The target was a tRNA-binding domain-containing protein.

Target sequence: MNRLKERTDYETFQKLDIRIGRIISVDSFPEARKPAYKLKIYFGDDIGILNSSAQITNYKPEDLLGRLVVAVVNFPPKRVANFISQVLVLGSITKDGVKLLSVDEGAVPGDYVA

Starting minibinder sequence: SEEARPELKDLLQPEFIESMSRLALEAKKEGRFEELVKKFERQGVPVALIKKALKLGEEADAAAQ

Co-folded model of the target and the binder:
Amino acid sequence: MNRLKERTDYETFQKLDIRIGRIISVDSFPEARKPAYKLKIYFGDDIGILNSSAQITNYKPEDLLGRLVVAVVNFPPKRVANFISQVLVLGSITKDGVKLLSVDEGAVPGDYVA
Amino acid sequence: SEEARPELKDLLQPEFIESMSRLALEAKKEGRFEELVKKFERQGVPVALIKKALKLGEEADAAAQ
Repeated sequence: MNRLKERTDYETFQKLDIRIGRIISVDSFPEARKPAYKLKIYFGDDIGILNSSAQITNYKPEDLLGRLVVAVVNFPPKRVANFISQVLVLGSITKDGVKLLSVDEGAVPGDYVA
Repeated sequence: SEEARPELKDLLQPEFIESMSRLALEAKKEGRFEELVKKFERQGVPVALIKKALKLGEEADAAAQ
């Protein structure tokens, strides 16, 4: 049973910097303890390219490259094996793996998400 | 006048071209290049870009031999 989390406020939500990005590189990550890809994600010219370790090997790389994703970009960098992951790509947690969030056409890298 | 779609700017990033080159070359060697082209064309990637990426991948592969 997935109970409602403790109530929070809009100020706390606004501390997250959530952006639209485009996956521009997908590489294997055999050093990771759990199956994952190493991603490069473009977030527009102001932010640039950031790295992510993402447990989305339920997707083929050809289904990820070029895809728009929703990501939190302002967590502290996290070491995963020999890799520094800078962003958290968001998705639905399902019994069949993570299912990525999508965005309608017209959204561009660097767009804020609220 | 020139059409400047945000997706085209993203797709011209060197990292994207490099990643597409590897995928395109792999698909061609496996006999799946036309399938790959249709998939990316549906996503709005110009066919000419995919073919350029393949050619770059083939040139890089040949240079590495």

All structures here were computed, so every effect on binding is a prediction rather than a measurement.

## Mutant 1: D10S, S19A

In the binder's first helix, D10 lay against target R22 and Y42 and formed a salt bridge with that arginine. S19, in the second helix, touched target L65. With D10S and S19A, predicted affinity stayed about where it was.

S10 replaced the salt bridge with a hydrogen bond, which may have been adequate compensation, and A19 still touched L65. The starting sequence remained the best design so far.

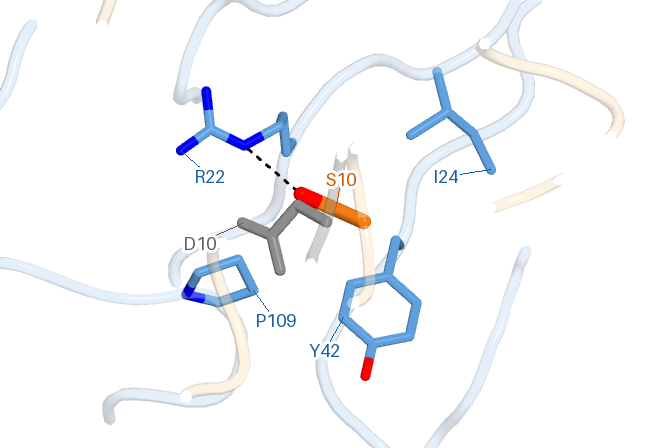
D10S beside target R22, I24, Y42 and P109, with the old side chain gray, the new one orange and target residues blue. In every panel, a dashed line is a polar contact in that particular model; only those that persist from model to model count as bonds in the text.

## Mutant 2: L11R, R22W, F40Y

Binder L11, in the first helix, grazed target R22. The binder's own R22, in the second, paired with target D27, and F40, in the third, rested on target E62 and L65. When it came to these substitutions, modelled binding got worse.

The mutant could not be placed reliably on the target, so no contacts were available to explain the decline. It was set aside.

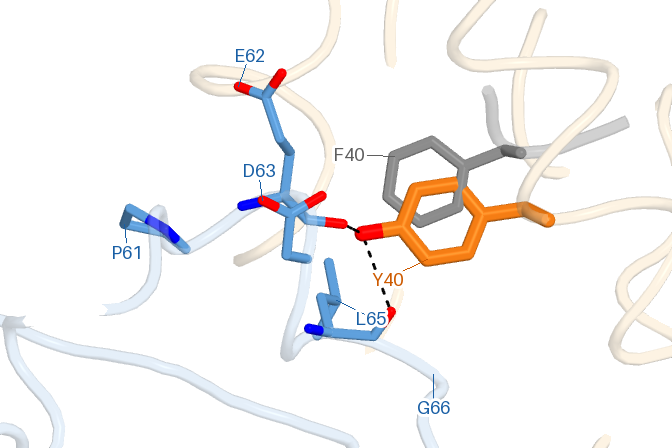
F40Y with target P61, E62, D63, L65 and G66.

## Mutant 3: P6R, D10S

P6, in the binder's first helix, sat against target V108, while D10 contacted target R22 and Y42. Once both were substituted, binding was expected to increase greatly over the best design so far.

R6 formed a salt bridge with target D111 and a hydrogen bond to the backbone of target P109. S10 hydrogen-bonded to target R22, which also gained a salt bridge from binder E7. Since D10S had changed little alongside S19A, an arginine reaching the acidic loop residue seemed the likelier cause, though P6R was never tested alone. Both substitutions were carried forward.

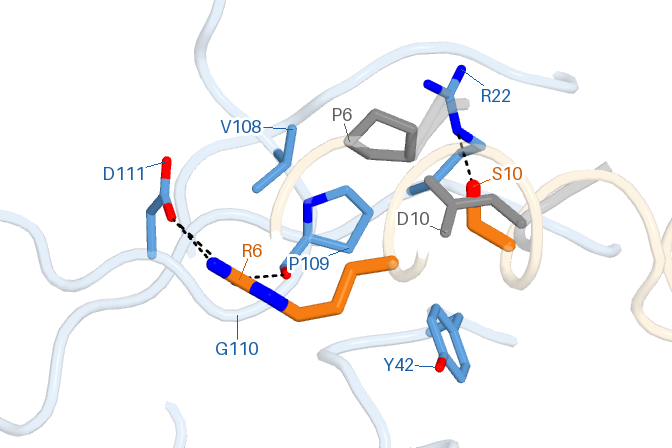
P6R and D10S near target R22, Y42, V108, P109 and D111.

## Mutant 4: F16V, S19M, K39D

In the binder's second helix, F16 shared a backbone hydrogen bond with target I24 and lay against I24, L65 and G66. S19 also contacted I24 and L65, and K39, in the third helix, paired with target E62 and D63. Carrying these substitutions, the binder formed a far weaker predicted interaction.

It settled elsewhere, with V16 and M19 on target P77 and I84, and D39 near the like-charged target E31. A smaller hydrophobic side chain and a reversed charge plausibly combined to disfavor the original site. Nothing was kept.

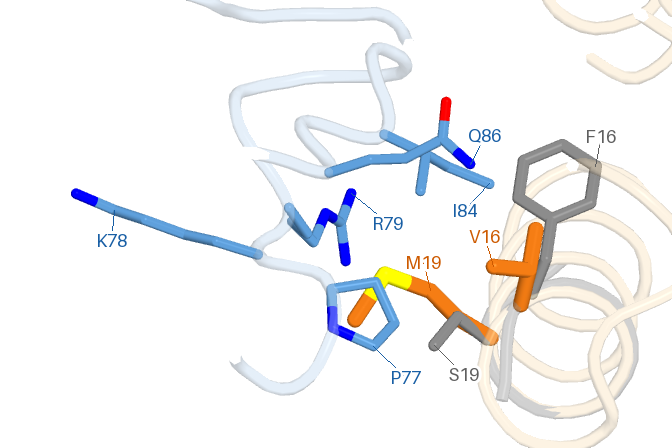
F16V and S19M near target P77, K78, R79 and I84, with the earlier binder laid onto the mutant's pose.

## Mutant 5: Q43R

Q43, in the binder's third helix, touched target G66 and R67, and its backbone hydrogen-bonded to target R22. Predicted affinity with Q43R was classed as improved.

R43 kept that backbone bond and added a salt bridge with target D63 and hydrogen bonds to the backbone of target E62 and L65. Arginine's positive charge and multiple hydrogen-bond donors probably suited this cluster of acidic side chains and carbonyls. Q43R joined the best design so far.

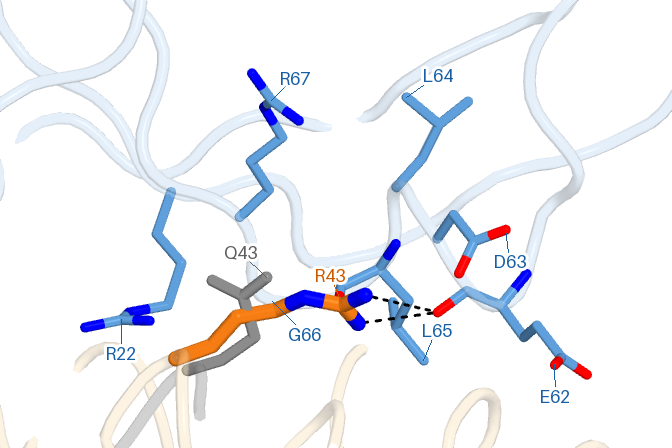
Q43R among target R22, E62, D63, L65, G66 and R67.

## Mutant 6: R32Q, R43Q

Both arginines belonged to the binder's third helix, where R32 paired with target E62 and R43 engaged target D63 and the nearby backbone. In the prediction, R32Q and R43Q left the binder holding the target far less tightly.

Q32 had no lasting contact, Q43 only hydrogen-bonded to the backbone of target R67, and binder K39 lost its bridge to E62. The drop exceeded the earlier gain from Q43R, suggesting that R32 also contributed. Both arginines stayed.

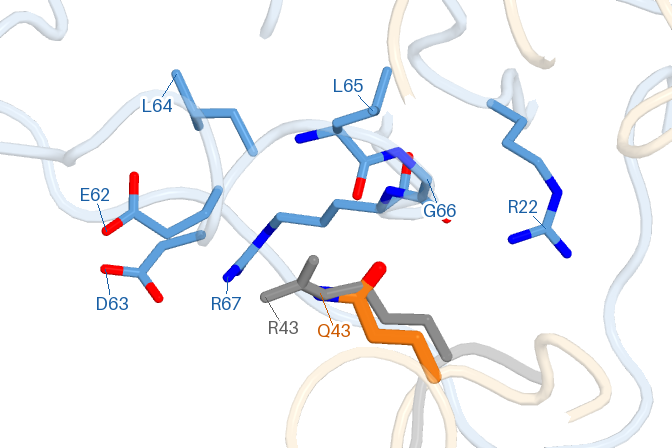
R43Q with target R22, E62, D63, L65 and R67.

## Mutant 7: L11F

Binder L11 leaned on target R22. With L11F, computed affinity remained essentially level.

F11 leaned on the same arginine. Binder M20 gained contact with target L65, while binder R43 lost its contacts with target R22 and G66. The ring found no additional partner and apparently offered little over leucine, so L11 was retained.

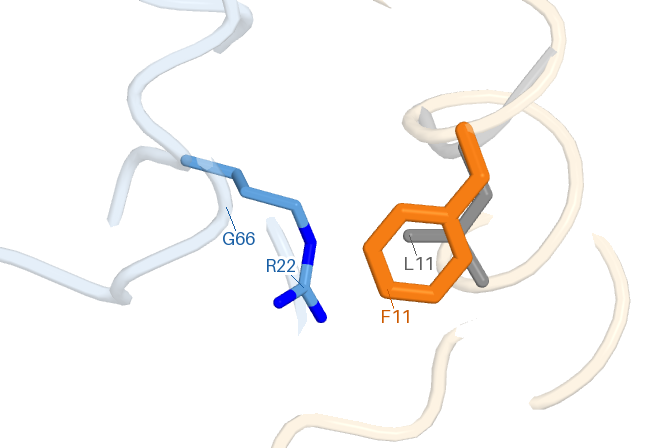
L11F beside target R22 and G66.

## Mutant 8: S19L, L23V, R43Y

In the binder's second helix, S19 touched target L65 and L23 covered target E62 and L65. Binder R43 held its salt bridge with target D63. For this combination, predicted binding got much worse.

L19 reached target S25, but V23 only brushed its former partners. Y43 hydrogen-bonded to the backbone of D63 without pairing with its charge, and binder F16 lost its backbone bond to target I24. Any of these losses could have contributed, and the mutant was dropped.

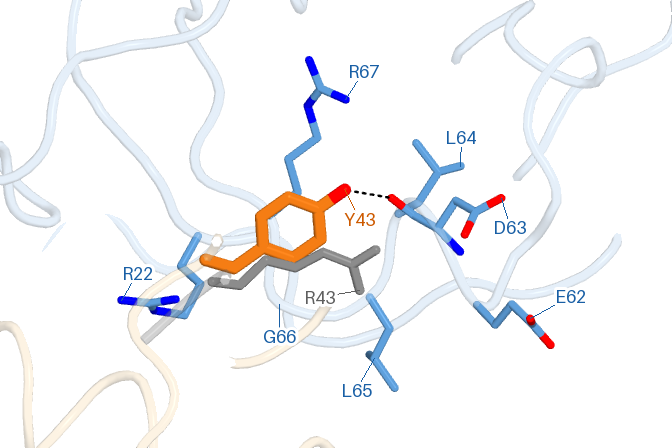
R43Y near target R22, D63, G66 and R67.

## Mutant 9: M20F

M20, in the binder's second helix, made only glancing contact with target L65. Once M20F was introduced, binding was expected to decrease sharply relative to the best design so far.

F20 sat more fully against L65, so the contacts did not explain the result. One possibility was that the rigid ring disturbed the packing of the binder's own helices. M20 stayed.

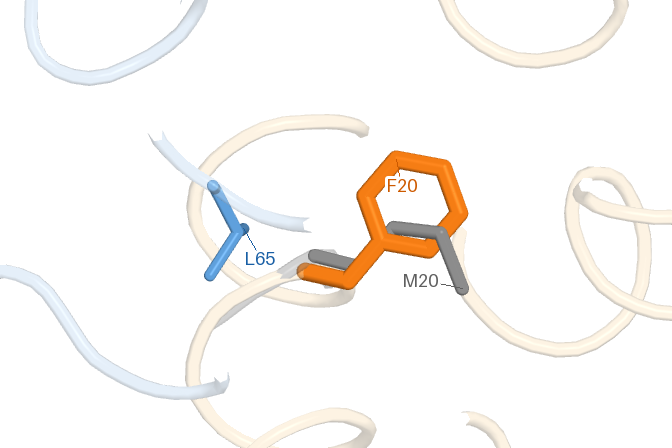
M20F next to target L65.

## Mutant 10: F16L, M20R

Binder F16 lay across target I24, L65 and G66, with M20 at the edge of L65. Carrying F16L and M20R, the binder had a modelled interaction far weaker than that of the best design so far.

No dependable binding arrangement emerged. Losing the aromatic ring or placing a charge beside a hydrophobic patch could each have been costly, but the effects could not be separated. Neither substitution was kept.

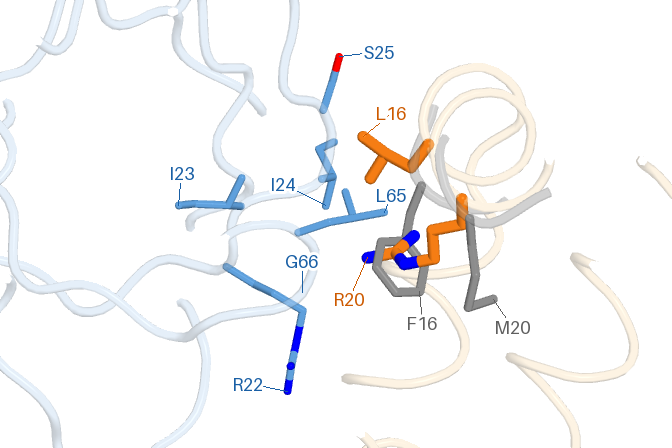
F16L and M20R laid onto the earlier design's pose, near target I24, L65 and G66.

## Mutant 11: Q13D, S19M

Q13, in the loop between the binder's first two helices, touched target I24 and Y42, and S19 touched target L65. Computed affinity for this pair was classed as compromised.

D13 kept I24 but lost Y42, while M19 spread over target S25, V26, P61 and L65. Binder E15 shifted from I24 to S25, hinting that the longer side chain at position 19 displaced the helix. The pair was not adopted.

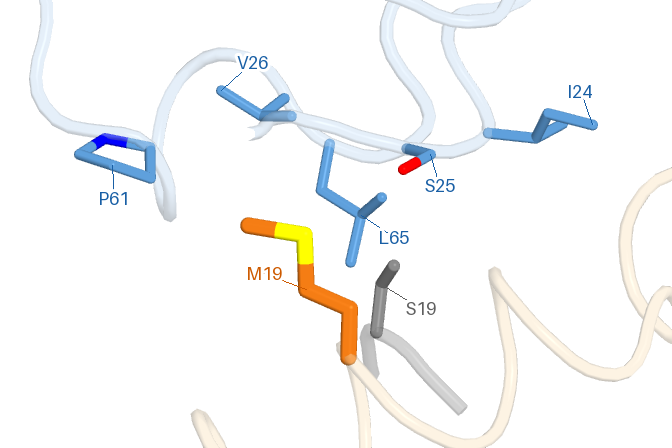
S19M with target I24, S25, V26, P61 and L65.

## Mutant 12: S19L

Binder S19, resting on target L65, was here substituted alone. S19L was predicted to leave the binder less tightly bound.

L19 added contact with target V26, but the first helix lost several interactions, including the salt bridge from R6 to target D111. Alanine had been tolerated here, whereas every mutant with leucine or methionine fared worse, suggesting that bulk altered how the binder sat. S19 was retained.

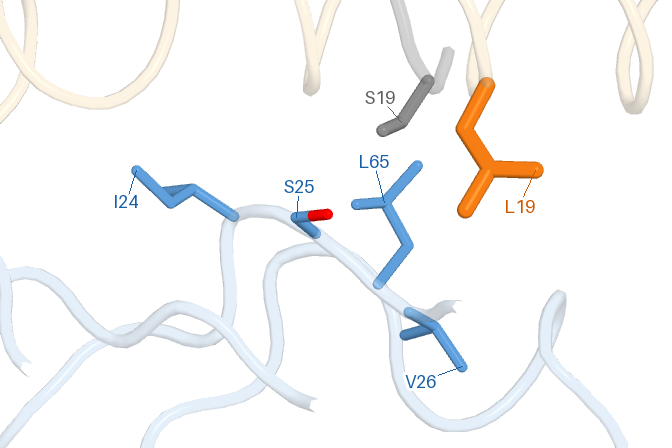
S19L beside target I24, S25, V26 and L65.

## Mutant 13: E3R, K9R, F16Y

In the binder's first helix, E3 touched target V108, and K9 paired with target D45 while lying against target Y42. F16 occupied its patch around target I24. With all three substituted, predicted affinity fell.

R3 gained a salt bridge with target D111 and a hydrogen bond to the backbone of target G106. R9 kept D45 but lost Y42, and Y16 preserved the phenylalanine's contacts. These changes did not clearly explain the decline, although burying the tyrosine hydroxyl may have carried a cost. None was carried forward.

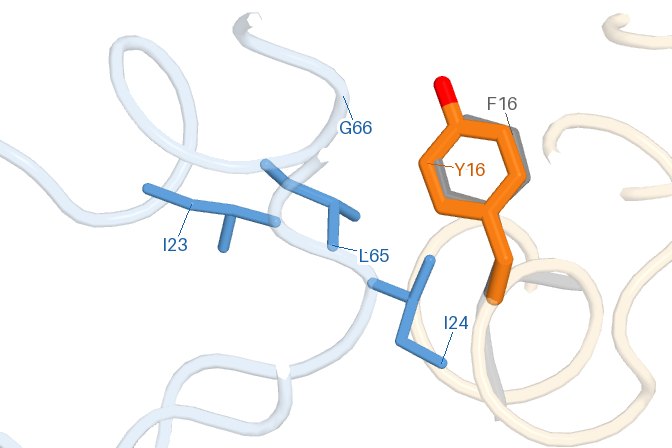
F16Y against target I23, I24, L65 and G66.

## Mutant 14: Q13Y, K39N, R43N

Binder Q13 touched target I24 and Y42, K39 paired with target E62 and D63, and R43 also paired with D63. When it came to this set, modelled binding got far worse.

Y13 additionally reached target I49. N39 hydrogen-bonded to D63 and N43 to the backbone of target L65, but their salt bridges were gone. Short, neutral amides were probably poor replacements for long, positive side chains facing this acidic helix. The mutant was discarded.

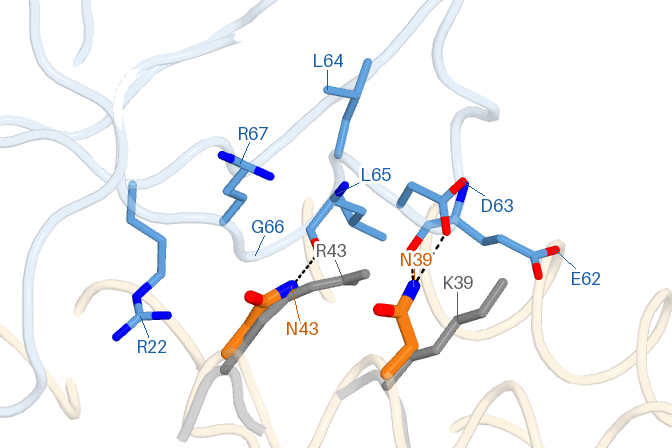
K39N and R43N near target E62, D63, L65, G66 and R67.

## Mutant 15: E3V, E7N, M20L

In the binder's first helix, E3 touched target V108 and E7 formed a salt bridge with target R22. M20 skimmed target L65. Once these substitutions were made, binding was expected to increase relative to the best design so far.

V3 lay against target G106 and V108. N7 hydrogen-bonded to target R22 and the backbone of target A107, and both N7 and binder R6 touched V108. L20 still only skimmed L65. A closer fit along the target loop was a plausible reason, though no substitution was isolated. All three were carried forward.

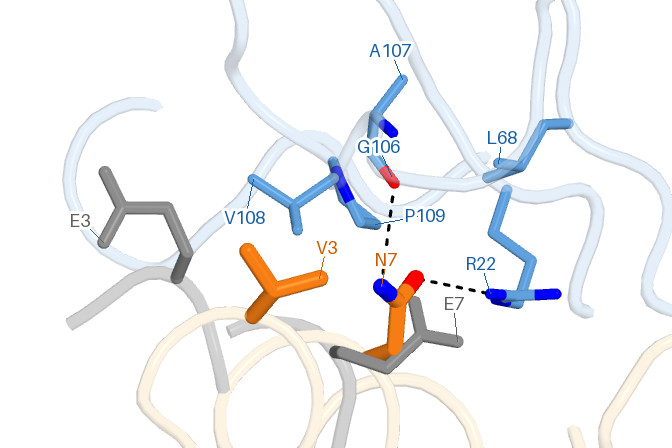
E3V and E7N with target R22, G106, A107 and V108.

## Mutant 16: R6E, N7Y

Binder R6 paired with target D111, N7 linked target R22 and A107, and both touched target V108. As modelled, R6E and N7Y left the binder less tightly bound.

E6 kept V108 but lost the salt bridge, and Y7 lay against target R22 without either hydrogen bond. Binder S10 also lost its packing against target R22 and Y42. The missing polar interactions probably contributed, and neither substitution was kept.

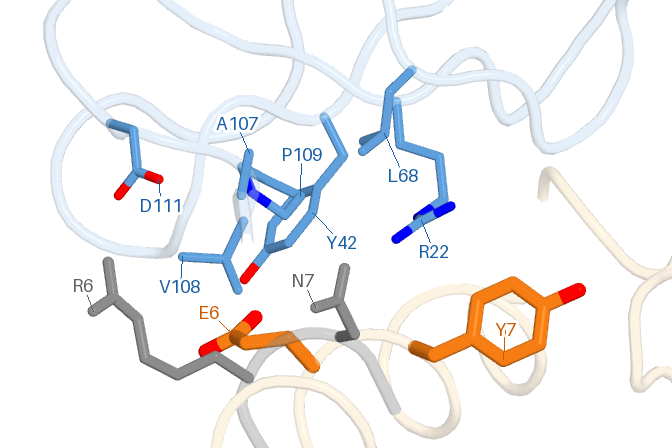
R6E and N7Y near target R22, Y42, A107, V108 and D111.

## The final design and the target's preferences

Mutant 15 was the best overall, with predicted binding far better than the starting design's. It carried E3V, P6R, E7N, D10S, M20L and Q43R.

Final sequence: SEVARRNLKSLLQPEFIESLSRLALEAKKEGRFEELVKKFERRGVPVALIKKALKLGEEADAAAQ

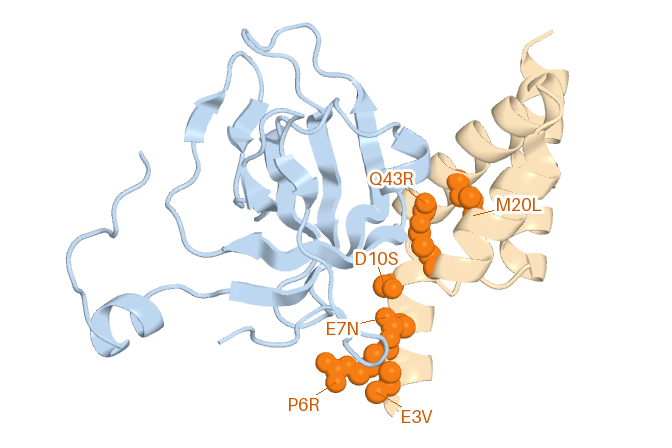
The whole final complex, with the target pale blue, the binder pale orange and side chains that differ from the start as orange spheres.

The predictions favored a hydrophobic center flanked by positive charges. At the center, binder F16 covered target I24, L65 and G66 and made a backbone hydrogen bond, while binder L23 and F40 also met L65. Every mutant replacing one of these three fared worse, though always alongside other substitutions.

Target E62 and D63 were best matched by long, basic side chains at binder positions 32, 39 and 43, with the most direct evidence for R43. Binder R6, K9 and R22 paired with target D111, D45 and D27, respectively. Near target R22 and V108, the favored design used compact residues: nonpolar V3 and hydrogen-bonding N7 and S10. Binder position 11 accepted leucine or phenylalanine.

The predictions argued against neutralizing or reversing the charges facing target E62, D63 and D111, and against added bulk near target L65. They favored serine or alanine at binder position 19 and leucine or methionine at position 20, even though larger side chains touched more of the target.